# A nanobody against a gp6-like head-tail connector protein

The starting design is a 114-residue nanobody modelled against a phage gp6-like head-tail connector protein from Bacillota.

Target sequence: MKISDVTIDDLKEYAHVYHNEDDKLFTSILAAGKSYIKGYTGLSIEKMDELEDITIVLFVLSNEMYDNRTFSVQDDKVNFVVKSILDMHSINLL

Starting nanobody: QVQLVETGGGLVQPGGSLRLSCTASGFTFSDYDTTWYRQAPGKQRELVAVITAEDDGTNYTDSVRGRFTISRDNTKNMVYLQMNSLKPEDTAVYYCNVLSSDSWGQGTQVTVSS

Backbone model:
Amino acid sequence: MKISDVTIDDLKEYAHVYHNEDDKLFTSILAAGKSYIKGYTGLSIEKMDELEDITIVLFVLSNEMYDNRTFSVQDDKVNFVVKSILDMHSINLL
Amino acid sequence: QVQLVETGGGLVQPGGSLRLSCTASGFTFSDYDTTWYRQAPGKQRELVAVITAEDDGTNYTDSVRGRFTISRDNTKNMVYLQMNSLKPEDTAVYYCNVLSSDSWGQGTQVTVSS
Repeated sequence: MKISDVTIDDLKEYAHVYHNEDDKLFTSILAAGKSYIKGYTGLSIEKMDELEDITIVLFVLSNEMYDNRTFSVQDDKVNFVVKSILDMHSINLL
Repeated sequence: QVQLVETGGGLVQPGGSLRLSCTASGFTFSDYDTTWYRQAPGKQRELVAVITAEDDGTNYTDSVRGRFTISRDNTKNMVYLQMNSLKPEDTAVYYCNVLSSDSWGQGTQVTVSS
């Protein structure tokens, strides 16, 4: 699945959410998750669409944001596997 | 061709306020999710705030929540970041962008120092 094709229904299914009460929250989470990955990696959306493991990162980050009822992804709280995948594809230098 | 220009940065004391502006050519902000980012030396570019096109939803990284406010003025085709209660940790170059843009502006430097 391409990252640009992910919908809030996909995020809800991943999170086992079967009601519509949090749809506005999921919309913001989807936007924040894609934007976080773009900023971190420096990749274009076209390049992100080529990478299935980047889409997995979006699902993991979005589920974490939903579980915490927050829109933040902080570097010191990022899952180690997620960070490893992001670093593998990043064109940004530290 | 899409271009984004960030303005409004400067030097400010801790506890101060700044308002950043994002202007665009080649597209309309109401059609896109828009994000403010920041980058300090030696760090990855981090998300600060997002405003969604669909329902004007806003979100913030935890470190700025309650202090920063993202907003959009569709009449002027501008996006803003109001930054209050600034801390030295907020020192960075600030950028705005949309997901579909492959280019970044020059950014605007914010420096918070006594």

Numbering is sequential along each chain, not by an antibody scheme. Every structure and outcome here is a computed prediction rather than a laboratory measurement.

The nanobody lies along the target helix spanning Lys24 to Tyr40. Its CDR2 covers the Lys24 end and reaches target Phe71, while CDR3 meets target Lys34, Lys38 and Ile45. Between them, binder Thr35 and Tyr37 hydrogen-bond to target Ser35, and framework Leu47 rests on target Ala32, Ser35 and Tyr36.

Each mutant is built on and compared with the reference, the best design so far. Its edits are carried forward only if it ranks better.

## p.Asp102Leu

Binder Asp102, in CDR3, lies near the like-charged target Glu46. With leucine, predicted binding is sharply reduced, and no reliable pose emerges. Any relief of repulsion seems outweighed by losing the carboxylate.

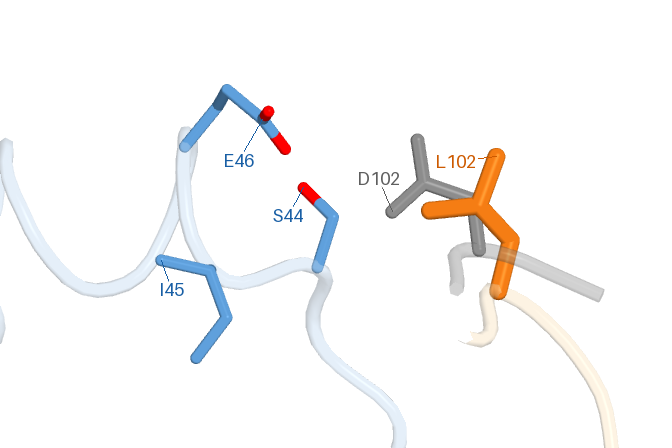
The p.Asp102Leu edit beside target Ser44, Ile45 and Glu46, with the old side chain gray, the new one orange and target residues blue. Each close-up shows one of several predicted models, with close polar atoms joined by dashes; the discussion ignores those that don't recur across predictions.

## p.Asp33Ile

Asp33 in CDR1 rests against target Ala31. The isoleucine mutant ranks far worse and cannot be placed with confidence. A branched hydrocarbon might seem to suit alanine, but this site may need aspartate's shape or charge.

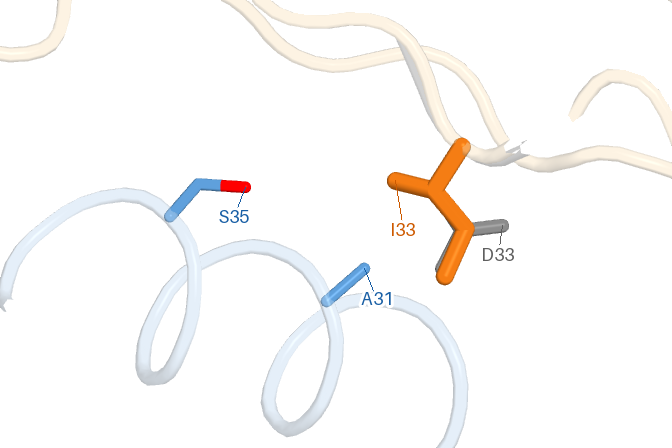
The p.Asp33Ile edit near target Ala31 and Ser35, overlaid on the earlier pose.

## p.Gly57Tyr and p.Leu99Glu

Gly57 in CDR2 grazes target Lys24. Leu99 in CDR3 packs against target Lys34, Lys38 and Ile45, and its backbone hydrogen-bonds to Lys38. The pair underperforms badly in silico, leaving the pose uncertain. Glutamate may suit the nonpolar lysine stems poorly, or tyrosine may strain CDR2.

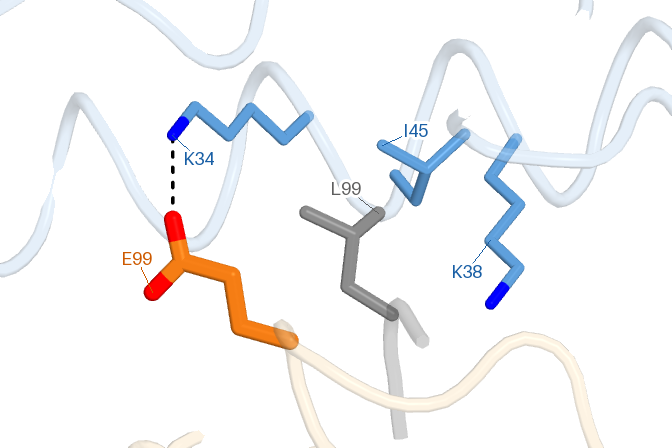
The p.Leu99Glu edit with target Lys34, Lys38 and Ile45.

## p.Asp55Gly

Asp55 in CDR2 leans on target Lys24. With its side chain removed, the modelled interaction gets weaker. Glycine makes no lasting target contact, suggesting that this position needs a side chain to reach the helix.

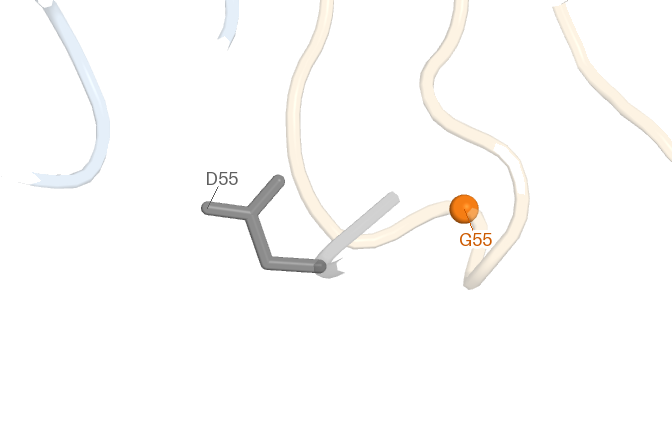
The p.Asp55Gly edit, with the old binder overlaid on the new pose and no target residue close enough to draw.

## p.Ser100Arg

Ser100 in CDR3 has no persistent contact with the target. The arginine mutant is predicted to bind much worse and finds no dependable pose. The contacts offer no explanation.

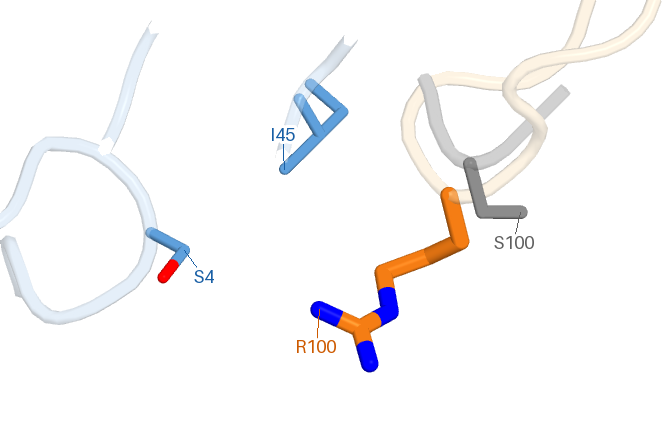
The p.Ser100Arg edit near target Ser4 and Ile45.

## p.Thr52Asp and p.Asn59Leu

In CDR2, Thr52 touches target Thr27 and Ser28, and Asn59 touches target Phe71. Predicted binding is greatly reduced, with no trustworthy pose. Leucine is a plausible partner for an aromatic ring, but its effect cannot be separated from the aspartate's.

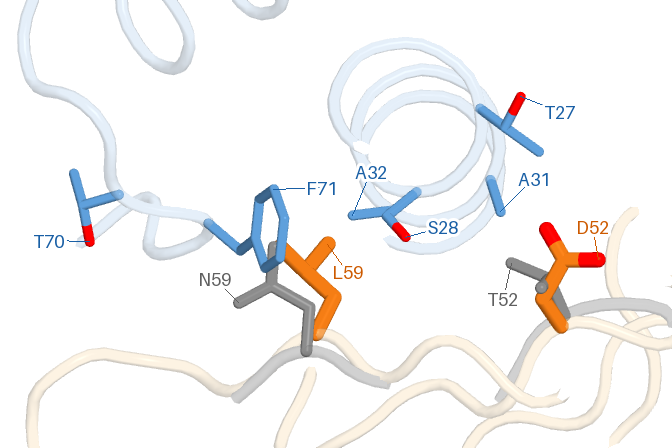
The p.Thr52Asp and p.Asn59Leu edits overlaid on the earlier pose, near target Thr27, Ser28 and Phe71.

## p.Thr52Asp and p.Thr58Trp

Binder Thr52, on target Thr27 and Ser28, now changes with Thr58, which brushes Ser28. This mutant ranks far worse, and its placement is unresolved. Suspicion falls on the shared aspartate, whose charge sits close to the backbone, but it is never tested alone.

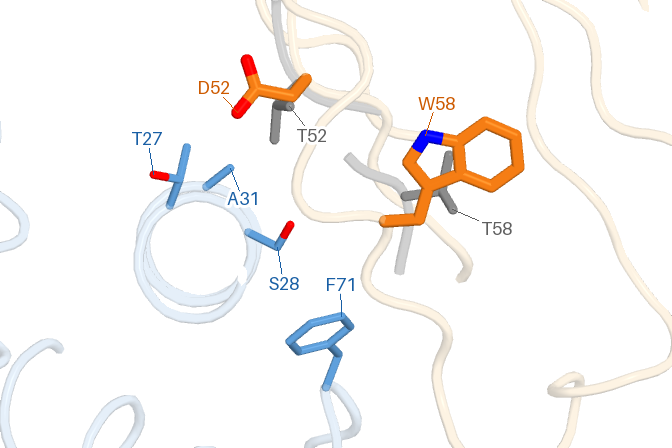
The p.Thr52Asp and p.Thr58Trp edits overlaid on the earlier pose, near target Thr27 and Ser28.

## p.Leu99Tyr

Binder Leu99 lies against target Lys34, Lys38 and Ile45. With tyrosine, predicted binding is essentially unchanged, so the reference stands.

The ring keeps those contacts and the backbone hydrogen bond. Binder Asp102 gains a salt bridge to target Lys38, while CDR2 loses contact with target Lys24 and Thr27. The site appears to accept an aromatic ring, with gains and losses elsewhere perhaps cancelling.

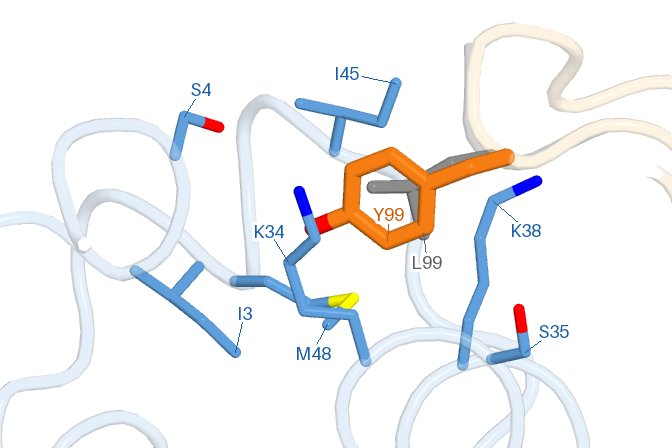
The p.Leu99Tyr edit among target residues including Lys34, Lys38 and Ile45.

## p.Val50Ala and p.Asn97Gln

Val50 in CDR2 covers target Ala31 and Ala32, while Asn97 in CDR3 just reaches target Lys38. The modelled interaction gets much weaker, and no clear pose remains. Alanine may leave a gap over the helix, though the glutamine could also contribute.

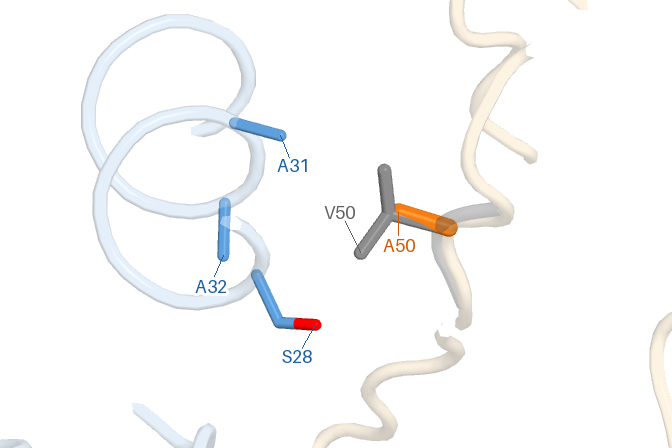
The p.Val50Ala edit overlaid on the earlier pose, with target Ser28, Ala31 and Ala32.

## p.Asn97Gln and p.Val98Glu

Both CDR3 residues make only glancing contact with target Lys38. The mutant underperforms in silico. Gln97 skims target Ser35, Lys38 and Gly39, and Glu98 forms no salt bridge with the lysine. Binder Tyr37 and Gln44 lose packing on target Gly39 and Tyr40, respectively, which may outweigh new CDR2 contacts with target Ser28.

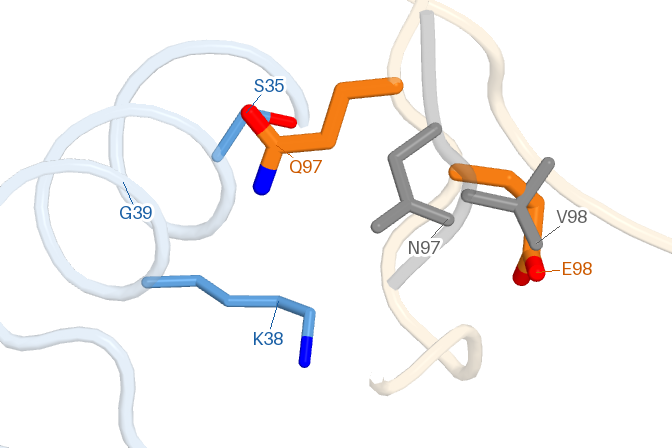
The p.Asn97Gln and p.Val98Glu edits with target Ser35, Lys38 and Gly39.

## p.Thr58Leu and p.Leu99Val

Binder Thr58 lightly touches target Ser28, and Leu99 spans target Lys34, Lys38 and Ile45. The pair is predicted to bind worse, without a well-defined pose. Valine may be too short for that span, although either edit could be responsible.

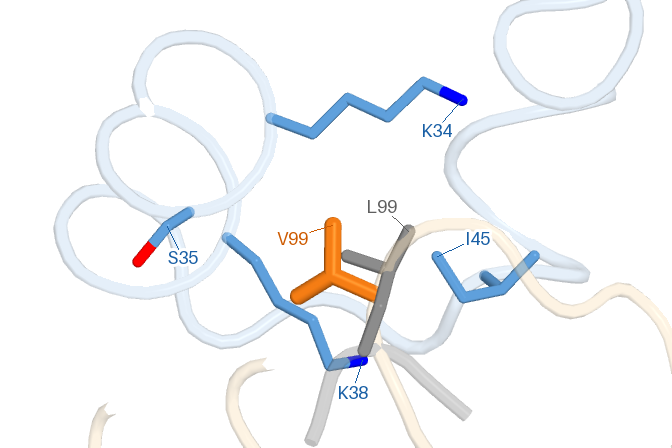
The p.Leu99Val edit with target Lys34, Ser35, Lys38 and Ile45.

## p.Gly57Thr and p.Asp102Val

Binder Gly57 sits at the fringe of target Lys24, and Asp102 is near target Glu46. Predicted binding is steeply reduced, and the pose is unreliable. This echoes the earlier hydrophobic replacement of Asp102, but losing glycine's flexibility may matter too.

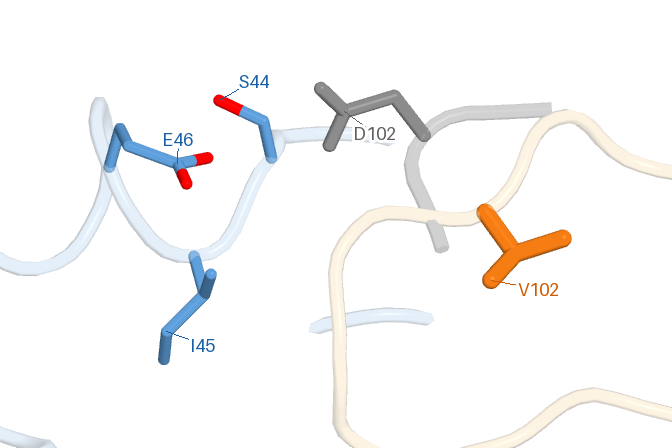
The p.Asp102Val edit overlaid on the earlier pose, with target Ser44, Ile45 and Glu46.

## p.Asn59Ile and p.Leu99Phe

Binder Asn59 meets target Phe71, and Leu99 meets target Lys34, Lys38 and Ile45. The mutant ranks better and becomes the reference.

Ile59 keeps Phe71 and adds target Ser28 and Ala32. Phe99 retains leucine's contacts and extends to target Ile3 and Met48. Both plausibly cover more nonpolar surface, though neither can be credited alone.

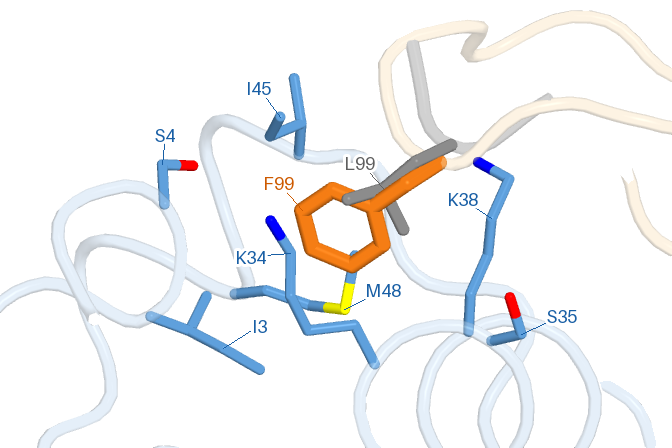
The p.Leu99Phe edit among target residues including Ile3, Lys34, Lys38, Ile45 and Met48.

## p.Asp55Phe

In this reference, binder Asp55 only grazes target Lys24. With phenylalanine, predicted binding is improved, and the edit is kept. The ring packs against target Lys24 and Thr27, probably using the lysine's hydrocarbon stem and the threonine's methyl group. Together with the glycine result, this suggests that packing matters more here than charge pairing.

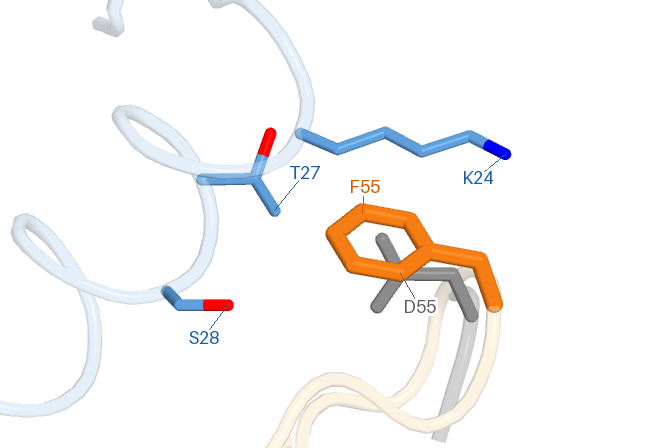
The p.Asp55Phe edit with target Lys24, Thr27 and Ser28.

## p.Val50Asn and p.Thr52Glu

Binder Val50 rests on target Ala31 and Ala32, and Thr52 on target Thr27 and Ser28. This pair outperforms the reference in silico, and both edits are carried forward.

Asn50 keeps Ala32 and hydrogen-bonds to target Ser35. Glu52 packs on Thr27 and Ser28, perhaps holding its charge farther out than aspartate could. Elsewhere, binder Arg45 gains a hydrogen bond to the backbone of target Gly39, while Phe99 trades target Met48 for Ser35. The new polar contacts may help, but each edit's share is unknown.

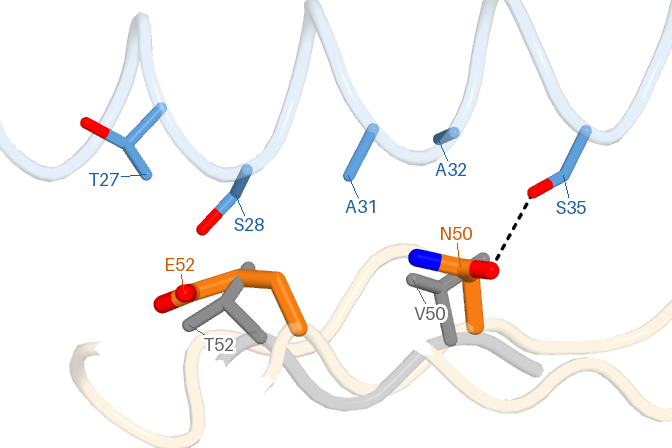
The p.Val50Asn and p.Thr52Glu edits with target Thr27, Ser28, Ala31, Ala32 and Ser35.

## p.Phe29Leu and p.Asp102Asn

Phe29 in CDR1 makes no steady target contact. Binder Asp102, still near target Glu46, now touches target Ser44 and forms a salt bridge with Lys38. The mutant ranks far worse and has no convincing pose. Asparagine cannot keep the salt bridge, and leucine might unsettle CDR1.

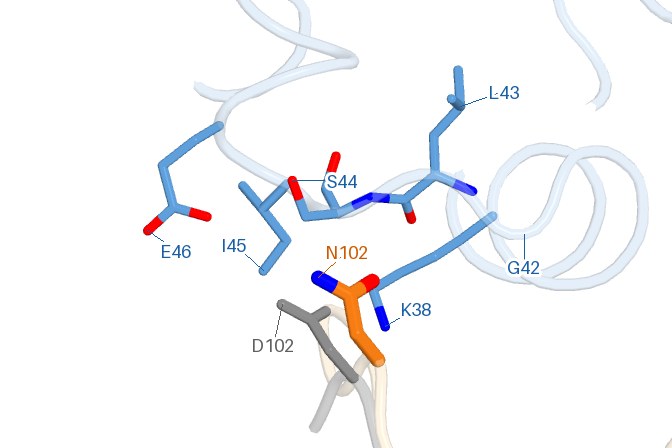
The p.Asp102Asn edit overlaid on the earlier pose, near target Lys38, Ser44 and Glu46.

## p.Asp102Asn

Binder Asp102, paired with target Lys38, now changes alone. The modelled interaction gets far weaker, again without a reliable pose, so this edit suffices for a large loss. Because asparagine preserves size and polarity, the negative charge is probably what matters, consistent with the leucine and valine mutants.

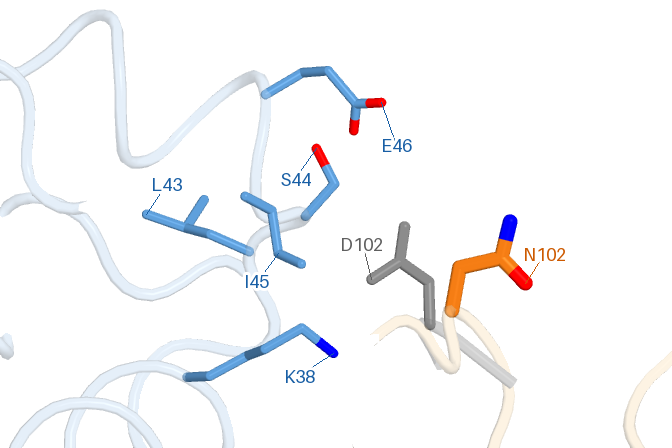
The single p.Asp102Asn edit overlaid on the earlier pose, near target Lys38, Ser44 and Glu46.

## p.Asp33Asn and p.Phe55Trp

Binder Asp33 contacts target Ala31, and Phe55 covers target Lys24 and Thr27. The mutant is predicted to bind much worse. Asn33 scarcely reaches Ala31, and Trp55 holds Lys24 but loses Thr27. The larger ring may fit poorly, or, as the isoleucine mutant hints, Asp33 may be hard to replace.

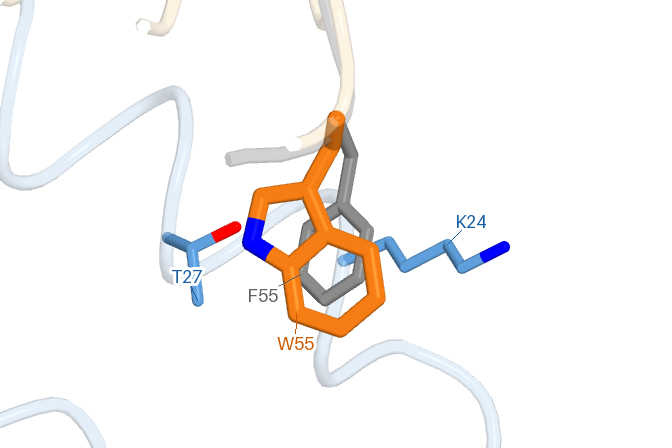
The p.Phe55Trp edit with target Lys24 and Thr27.

## p.Glu52Ile

Binder Glu52 lies across target Thr27 and Ser28. With isoleucine, predicted binding is reduced. The new side chain only brushes target Thr27, Ser28 and Ala31, and binder Asn50 loses its hydrogen bond to target Ser35. Glutamate's long, flexible chain may seat CDR2 better.

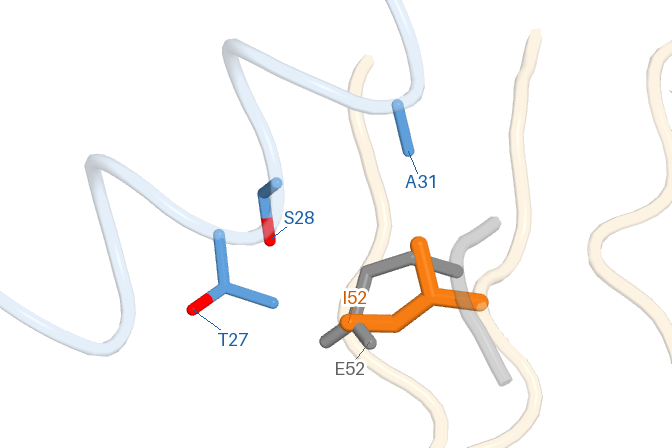
The p.Glu52Ile edit with target Thr27, Ser28 and Ala31.

## What the target wants from a binder

The best design carries p.Val50Asn, p.Thr52Glu, p.Asp55Phe, p.Asn59Ile and p.Leu99Phe. It ranks far better than the start, with a confidently predicted interface.

Final nanobody: QVQLVETGGGLVQPGGSLRLSCTASGFTFSDYDTTWYRQAPGKQRELVANIEAEFDGTIYTDSVRGRFTISRDNTKNMVYLQMNSLKPEDTAVYYCNVFSSDSWGQGTQVTVSS

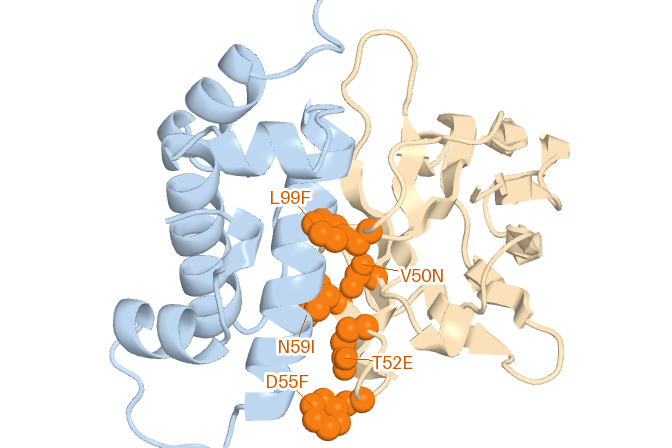
The final complex, with the target pale blue, the binder pale orange and side chains that differ from the start as orange spheres.

The predictions favor a polar center flanked by hydrophobic packing. Binder Thr35, Tyr37 and Asn50 hydrogen-bond to target Ser35, beside the packing of binder Leu47. In CDR2, the favored set has Phe55 over target Lys24 and Thr27, Glu52 along Thr27 and Ser28, and Ile59 against Ala32 and Phe71. In CDR3, it has a large, mostly nonpolar side chain at 99 across target Lys34, Lys38 and Ile45, and Asp102 paired with Lys38 despite the nearby Glu46.

The predictions disfavor neutralizing binder Asp102, replacing Asp33 with isoleucine, and placing glycine at 55, isoleucine at 52 or arginine at 100. Aspartate at 52, tryptophan at 55, and valine or glutamate at 99 are also suspect, though each is tested only alongside another edit.